# An antibody Fv against the PNT domain of GA-binding protein alpha

Let's begin with the surface this antibody covered: a largely helical patch on the PNT domain of human GA-binding protein alpha chain, where leucines lay among charged and polar side chains. None of these binders was made or tested, so structures and binding effects alike are predictions.

The target: AALEGYRKEQERLGIPYDPIQWSTDQVLHWVVWVMKEFSMTDIDLTTLNISGRELCSLNQEDFFQRVPRGEILWSHLELLRKYV

The starting antibody: VH: EVQLLESGGGLVQPGGSLRLSCAASGFTFSDSEMSWVRQAPGKGLEWVSSINRNGDFTYYADSVKGRFTISRDNSKNTLYLQMNSLRAEDTAVYYCARRETKPLGTAYGMDVWGQGTTVTVSS VL: QAVLTQPASLSASPGASASLTCTLRSGIGVEIPSSYWYQQKPGSPPQYLLRYFFDSFKQQGSGVPSRFSGSKDASANAGILLISGLQSEDEADYYCMINHNDTYVFGGGTKLTVL

Backbone model:
């Protein structure tokens, strides 16, 4: 499903499966990929200019303060983290 | 005016310790990732360590892991670098640098630098 | 063994353009990391020039003239700093930087001479 699409990108580009290991630019790549894949246009990329360690430290409340319209991003992140 | 001012450099023997400080003014210190970058005489820039805005995450170059500790005190607008087990190759000018990470701001590189403080490790 | 390779020196005439390269090695493709560029003049700390990720996500440092620009050359696996309309004050050392594996890595720097 949605998990398999990004897994292919991770293998192509050498991006770690576990988001906690992502660099800031790997987080950005993931956000851009999700925006393209799900036709999202209202995400400010600078709100997630953080490392994978910092990203994975956010609870749901903290995440949505940064990214109010980030429901798909949050759900996809949870999926990636669940099946590491 | 946005300013960073390093202090605490000096001459120290190998195996010794120093603690560097970087005083910040003119901006909201707790909105920034802070870094130490050093430059040995006649050499290029080398990143040493970084710390996120609230101090929960620290990052180190392999060359300093286990010997250097970065920290910050947001109530005092101050960044620190504790340097232990100093070696001759640690001789350099040490700069502190800011990278603004406020969620609604722009994503910068290290956009503000101090003038540096000199550390000399020599017997 | 450097993760980033920059030529040690480059010369160009006033009014011309200089293209400074920052080649990524060790299996790192240029398409993922942002390229950050810094200028350093003798006796001074570095100054931030710009960040380039791709054309719709780039950022110019405060007060940095538009004649400084960034790009990427995928065929050379390199970040590029272009300086057009070279002026004598552009004579300086130029460093590239990337964020890689939770670290920042600087290139060795290029000394640009304007003759």
């Amino acid at each position: 499903a949605a998990l398999e699409g990004y897994r292919k990108e991770q293998e192509r580009l050498g991006i770690p499966y576990d988001p906690i290991q992502w660099s800031t630019d790997q987080v950005l790549h993931w956000v851009v990929w999700v925006m393209k894949e799900f036709s999202m246009t209202d995400i400010d990329l600078t709100t997630l200019n953080i490392s994978g360690r910092e990203l994975c430290s956010l609870n749901q409340e903290d995440f949505f303060q940064r990214v109010p319209r980030g429901e798909i991003l949050w759900s996809h992140l949870e999926l990636l983290r669940k099946y590491v | 005016e946005v300013q960073l001012l390093e202090s605490g450099g000096g001459l120290v023997q190998p195996g010794g310790s120093l603690r560097l400080s970087c005083a910040a003014s003119g901006f909201t210190f707790s909105d920034s990732e802070m870094s130490w970058v050093r430059q040995a005489p006649g050499k290029g820039l080398e990143w040493v360590s970084s710390i996120n805005r609230n101090g929960d995450f620290t990052y180190y170059a392999d060359s300093v892991k286990g010997r250097f500790t970065i920290s910050r005190d947001n109530s005092k607008n101050t960044l620190y670098l504790q340097m232990n087990s100093l070696r001759a190759e640690d001789t350099a000018v040490y700069y502190c640098a800011r990278r603004e990470t406020k969620p609604l701001g722009t994503a910068y590189g290290m956009d503000v630098w101090g003038q540096g403080t000199t550390v000399t490790v020599s017997s | 063994q450097a993760v980033l390779t920059q030529p040690a020196s480059l010369s160009a005439s006033p009014g011309a353009s200089a293209s400074l390269t920052c080649t990524l090695r060790s299996g790192i493709g240029v398409e993922i990391p942002s390229s950050y560029w810094y200028q350093q003049k003798p006796g001074s700390p570095p100054q931030y020039l710009l960040r380039y990720f791709f054309d719709s996500f780039k950022q110019q440092g405060s007060g940095v003239p538009s004649r400084f620009s960034g790009s990427k050359d995928a065929s050379a696996n390199a970040g590029i700093l272009l300086i057009s309309g070279l002026q004598s004050e552009d004579e300086a050392d130029y460093y590239c930087m990337i964020n890689h594996n939770d670290t920042y890595v600087f290139g060795g720097g290029t000394k640009l001479t304007v003759l």

Numbering runs sequentially along each chain. Each variant was built on the best design so far, the working design, and compared with it.

## Tyrosine in place of heavy-chain Arg99

The prediction put tyrosine in place of heavy-chain Arg99 far above the starting design, which had no reliable pose. Yet this CDR-H3 tyrosine made no persistent target contact. Perhaps exchanging a flexible cation for an aromatic ring helped organize the loop. The replacement was carried forward.

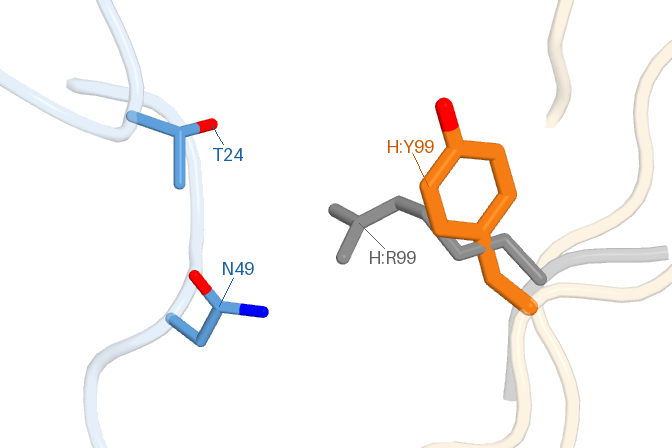
Tyrosine (orange) in place of heavy-chain Arg99 (gray), with target Thr24 and Asn49 (blue). Each close-up shows one of several predicted models, with close polar atoms joined by dashes; only those that persist from model to model count as bonds in the text.

## Tyrosine in place of heavy-chain Lys102

Next came tyrosine in place of heavy-chain Lys102, predicted to bind about as tightly as the working design. In CDR-H3, the lysine had no lasting partner, whereas the ring rested against target Thr46. Neighbouring residues gained hydrogen bonds, but packing against target Asn49 and His29 was lost, possibly an even trade. Lysine stayed.

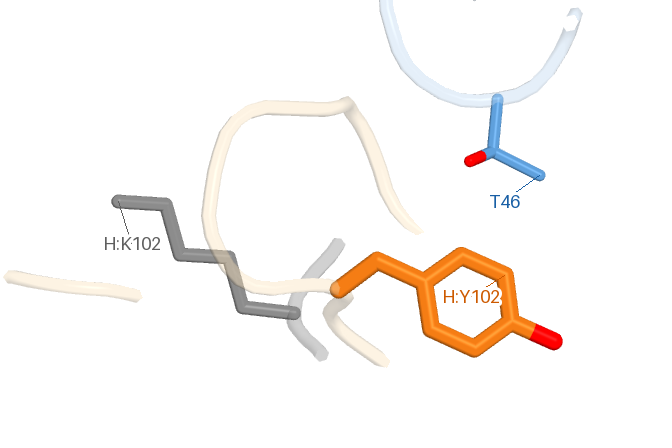
Tyrosine in place of heavy-chain Lys102, with target Thr46.

## Proline in place of light-chain Glu31

Once proline stood in place of light-chain Glu31, predicted affinity fell sharply. This CDR-L1 glutamate had formed a salt bridge with target Arg12 and leaned on target Leu13; with proline, no dependable pose emerged. Proline lacks the charge and restricts the backbone, and either could have mattered. Glutamate remained.

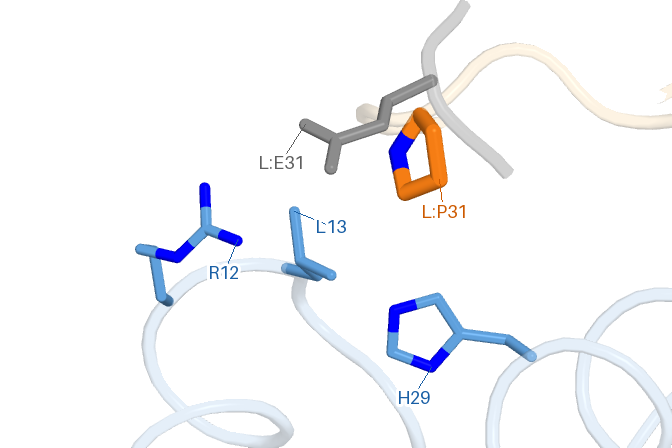
Proline in place of light-chain Glu31, with target Arg12, Leu13 and His29.

## Glycine in place of light-chain Asn101

With glycine in place of light-chain Asn101, modelled binding improved. Both residues merely grazed target Ser23, so the contacts offered no explanation. Glycine can adopt backbone angles that strain other residues, which may have suited CDR-L3. It joined the working design.

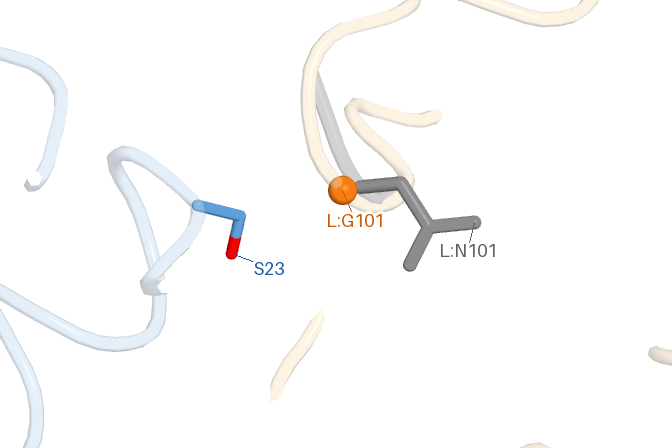
Glycine in place of light-chain Asn101, with target Ser23.

## Tyrosine in place of heavy-chain Phe57

For tyrosine in place of heavy-chain Phe57, binding was expected to be far weaker. The CDR-H2 phenylalanine had lain against target Arg53, Glu54 and Ser57, and adding just a hydroxyl left no convincing pose. That helical surface may have had no room for the group, or no hydrogen-bond partner positioned for it. Phenylalanine stayed.

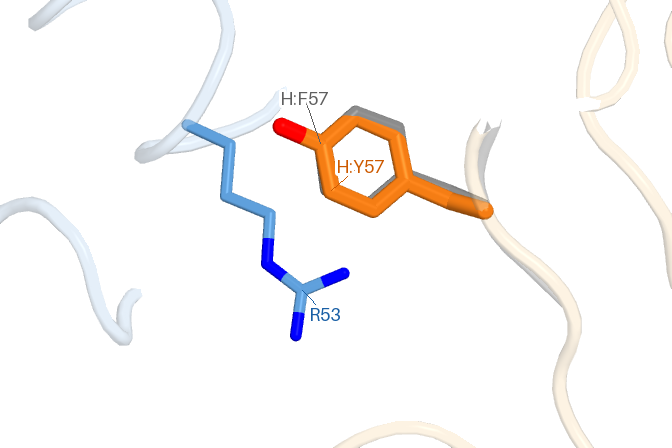
Tyrosine in place of heavy-chain Phe57, with target Arg53 and the old binder overlaid on the new pose.

## Arginine in place of light-chain Pro33

Computed affinity with arginine in place of light-chain Pro33 stood below that of the working design. You might have expected a salt bridge from CDR-L1 to target Asp25, but arginine, like proline, only brushed it. Light-chain Ile32 lost its packing against target Asp25 and Gln26, while the heavy chain gained hydrogen bonds to target Thr46. The variant was set aside.

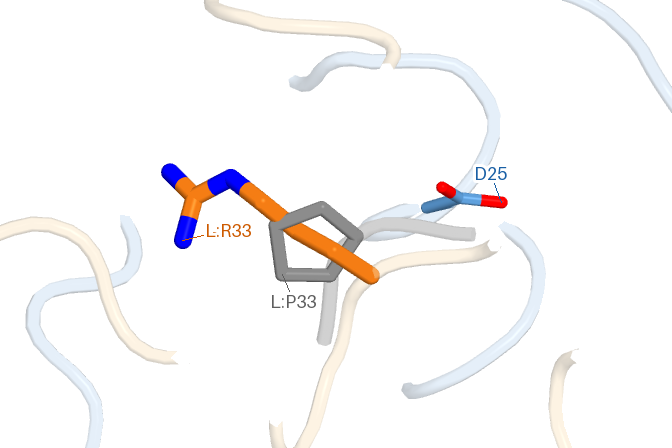
Arginine in place of light-chain Pro33, with target Asp25.

## Alanine in place of light-chain Pro33

The prediction put alanine in place of light-chain Pro33 level with the working design. Alanine also skimmed target Asp25, and light-chain Ile32 lost the same packing, so that loss alone could hardly explain arginine's result. The position may simply have preferred something small and uncharged. Elsewhere, light-chain Asp102 gained a salt bridge to target Arg53, and light-chain Arg51 lost its hydrogen bond to target Asn49. The working design was unchanged.

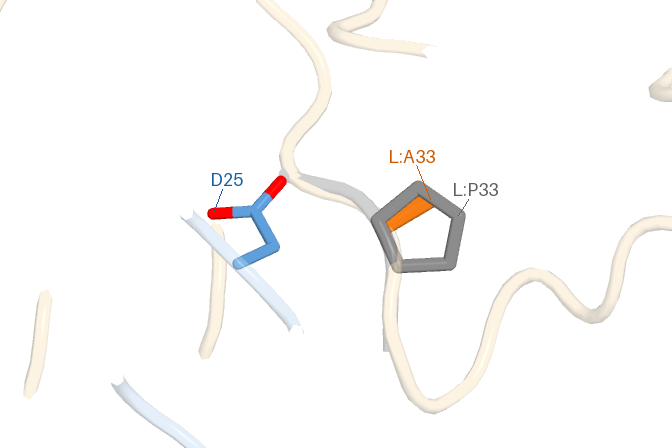
Alanine in place of light-chain Pro33, with target Asp25.

## Serine in place of heavy-chain Leu104

Then came serine in place of heavy-chain Leu104, modelled as about equally tight. The CDR-H3 leucine had scarcely reached target Asp44 and Thr46, and serine held no contact, although heavy-chain Pro103 now settled against target Thr46 and Thr47. The leucine's hydrophobic bulk apparently contributed little. Serine was not adopted.

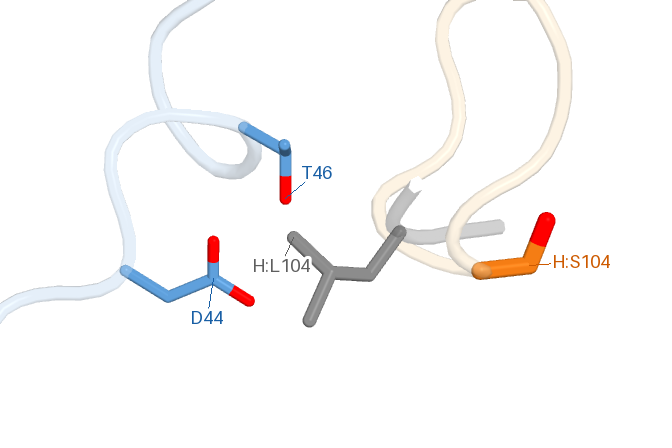
Serine in place of heavy-chain Leu104, with target Asp44 and Thr46.

## Tyrosine in place of heavy-chain Glu33, proline in place of light-chain Ile32

Once tyrosine stood in place of heavy-chain Glu33 and proline in place of light-chain Ile32, predicted affinity was essentially unchanged. In CDR-H1, tyrosine packed against and hydrogen-bonded to target Glu54, where glutamate had made no stable contact. In CDR-L1, proline gave up isoleucine's hold on target Leu13, Asp25, Gln26 and His29, and the salt bridge to target Arg12 disappeared. Gains and losses may have cancelled, and neither replacement was kept.

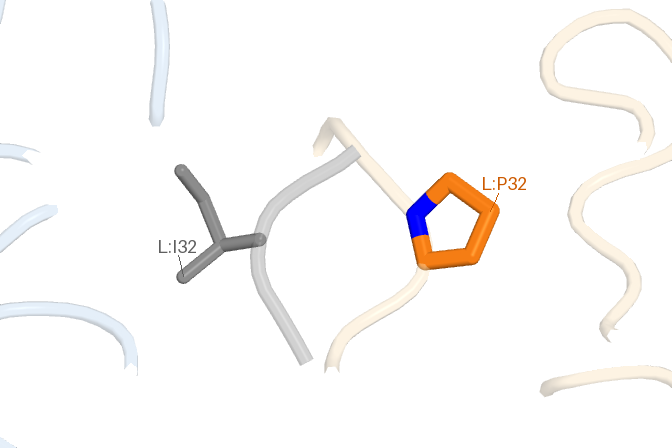
Proline in place of light-chain Ile32, with the old binder overlaid on the new pose.

## Tyrosine in place of heavy-chain Lys102, proline in place of light-chain Ile32

With tyrosine in place of heavy-chain Lys102 and proline in place of light-chain Ile32, modelled binding held steady. Tyrosine, like lysine, found no regular partner. Proline kept contact with target Asp25, Gln26 and His29 but lost target Leu13. The salt bridge to target Arg12 went again, perhaps offset by new backbone hydrogen bonds between CDR-H3 and target Thr46. The pair was left out.

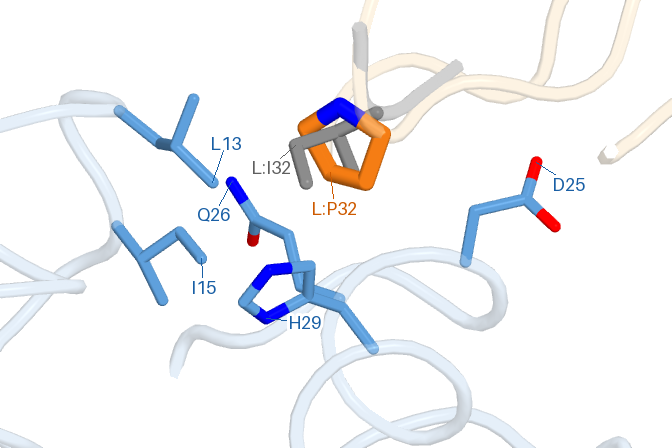
Proline in place of light-chain Ile32, with target Leu13, Ile15, Asp25, Gln26 and His29.

## Serine in place of light-chain Gly29, alanine in place of light-chain Pro33

For serine in place of light-chain Gly29 together with alanine in place of light-chain Pro33, binding was expected to be slightly stronger. Serine just reached target Leu13, where glycine had no consistent contact, and alanine still grazed target Asp25. Light-chain Asn99 gained a hydrogen bond to target Thr24, while light-chain Ile32 let go of target Asp25 and Gln26. Alanine alone had been neutral, which suggested that serine or the combination mattered. Both entered the working design.

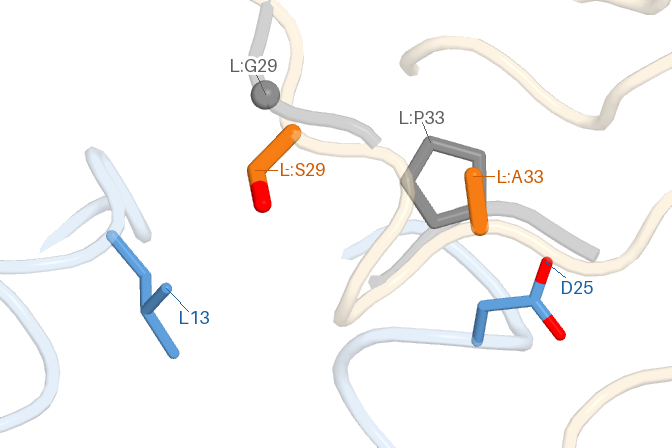
Serine and alanine in place of light-chain Gly29 and Pro33, with target Leu13 and Asp25.

## Proline in place of light-chain Ile32

Computed affinity with proline alone in place of light-chain Ile32 stood level with that of the working design. By now isoleucine sat against target Leu13, Ile15 and His29, and proline covered the same residues. Its compact, nonpolar ring seemed an adequate substitute, but isoleucine was retained.

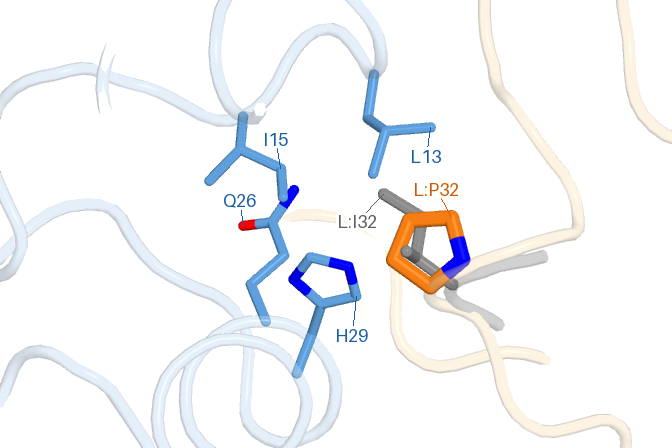
Proline in place of light-chain Ile32, with target Leu13, Ile15, Gln26 and His29.

## Methionine in place of light-chain Ile32

The prediction put methionine in place of light-chain Ile32 far below the working design. Notice that it met target Leu13, Ile15 and His29, as isoleucine had, and added target Gln26, so the contacts did not explain the drop. A long, flexible side chain may have been costlier to fit here than isoleucine or proline. It was discarded.

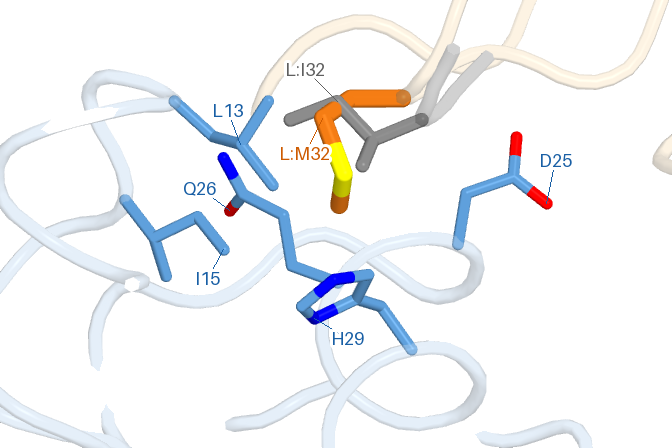
Methionine in place of light-chain Ile32, with target Leu13, Ile15, Gln26 and His29.

## Aspartate in place of heavy-chain Phe57

Next was aspartate in place of heavy-chain Phe57, predicted to be a much looser binder. The ring's packing against target Arg53, Glu54 and Ser57 vanished, the pose shifted, and heavy-chain Thr58 and Tyr59 lost hydrogen bonds to target Arg53 and Ser51, respectively. Taken with tyrosine's result, this suggested a need for a wholly nonpolar ring. Phenylalanine stayed.

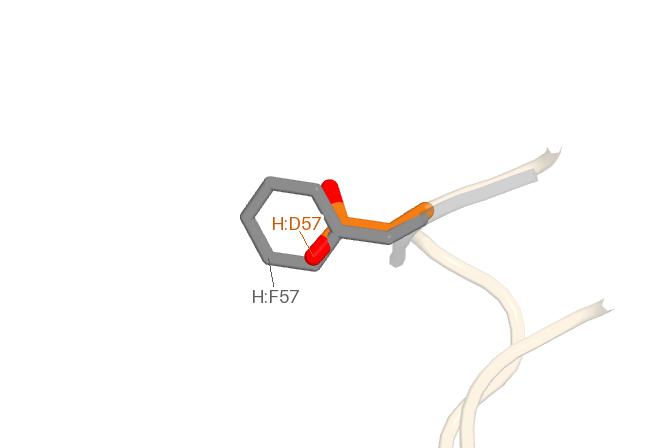
Aspartate in place of heavy-chain Phe57, with the old binder overlaid on the new pose.

## Tyrosine in place of heavy-chain Lys102, proline in place of light-chain Ile32, revisited

Once the updated working design carried tyrosine in place of heavy-chain Lys102 and proline in place of light-chain Ile32, predicted affinity was slightly lower. Neither lysine nor tyrosine engaged the target steadily, and proline kept target Leu13 and His29 but lost target Ile15. Light-chain Phe53 traded target Asp25 for His29. The pair had been neutral earlier, so the altered CDR-L1 may have mattered. Neither replacement was kept.

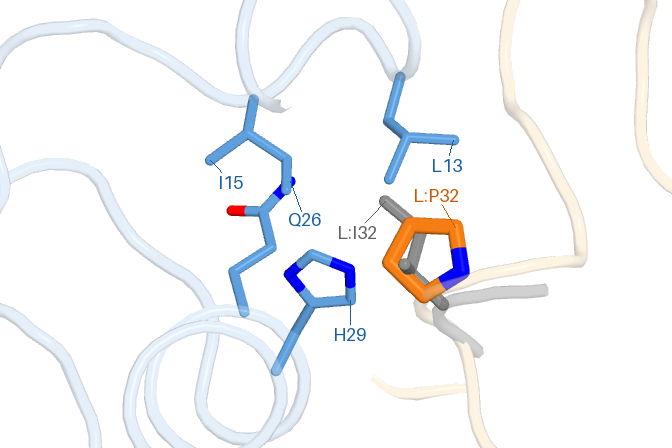
Proline in place of light-chain Ile32, with target Leu13, Ile15, Gln26 and His29.

## Glutamine in place of light-chain Gly101

With glutamine in place of light-chain Gly101, modelled binding held steady. Contact with target Ser23 remained marginal; heavy-chain Thr106 gained a backbone hydrogen bond to target Asn49, and light-chain Asn99 lost a hydrogen bond to target Thr24. Since glutamine matched glycine, the earlier gain here may have owed more to removing asparagine than to glycine's flexibility. Glycine remained.

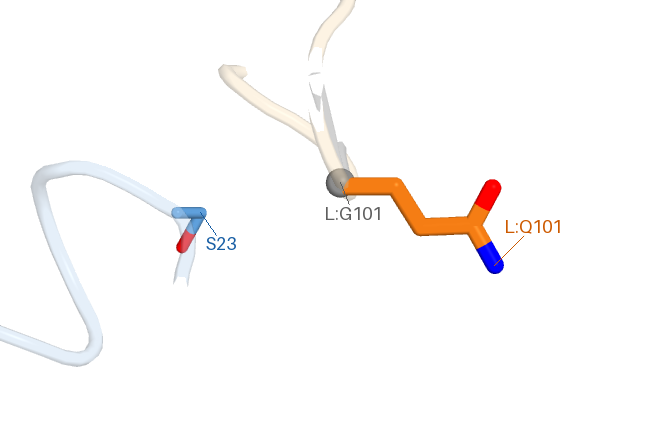
Glutamine in place of light-chain Gly101, with target Ser23.

## Tyrosine in place of heavy-chain Thr58

For tyrosine in place of heavy-chain Thr58, binding was expected to be weaker. Both residues hydrogen-bonded to target Arg53 through the backbone, so the ring added no contact of its own. Light-chain Asn99 lost a hydrogen bond to target Thr24, but that had also happened in the neutral glutamine variant. Possibly the small, branched threonine better supported CDR-H2, and it stayed.

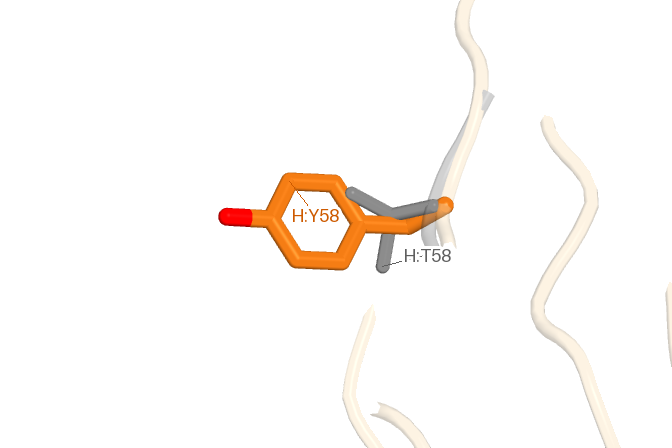
Tyrosine in place of heavy-chain Thr58.

## What this target wanted from a binder

The best design overall carried tyrosine in place of heavy-chain Arg99 and, in the light chain, serine in place of Gly29, alanine in place of Pro33 and glycine in place of Asn101. It was predicted to bind far better than the start, with moderate confidence in its interface.

Its sequence: VH: EVQLLESGGGLVQPGGSLRLSCAASGFTFSDSEMSWVRQAPGKGLEWVSSINRNGDFTYYADSVKGRFTISRDNSKNTLYLQMNSLRAEDTAVYYCARYETKPLGTAYGMDVWGQGTTVTVSS VL: QAVLTQPASLSASPGASASLTCTLRSGISVEIASSYWYQQKPGSPPQYLLRYFFDSFKQQGSGVPSRFSGSKDASANAGILLISGLQSEDEADYYCMINHGDTYVFGGGTKLTVL

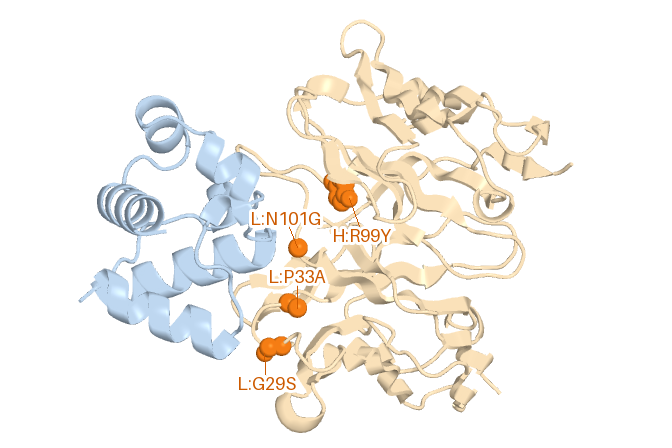
The final complex, with the target pale blue, the binder pale orange and side chains that differ from the start as orange spheres.

So what did the predictions favor? On the heavy chain, they favored a nonpolar ring at Phe57 against target Arg53, Glu54 and Ser57, with hydrogen bonds from the neighbouring Thr58 backbone and Tyr59. CDR-H3 reached target Arg66 through the Leu104 backbone and target Asn49 through Thr106. It tolerated the single replacements at 102 and 104, but strongly preferred tyrosine to arginine at 99, apparently for indirect reasons.

On the light chain, they favored acidic Glu31 opposite target Arg12, a compact nonpolar residue at 32 against target Leu13, Ile15 and His29, and a small residue at 33. Light-chain Ser34 and Arg51 supplied polar partners for target Asp25, light-chain Phe53 and Phe57 covered target Leu28, and light-chain Asn99 bonded to target Thr24, although none of these was varied.

They argued against tyrosine or aspartate at heavy-chain 57, tyrosine at heavy-chain 58 and, on the light chain, proline at 31, methionine at 32, arginine at 33 and asparagine at 101. Extra contacts alone did not ensure better predicted binding, and the gains came at positions that hardly met the target, probably through the shape of the loops.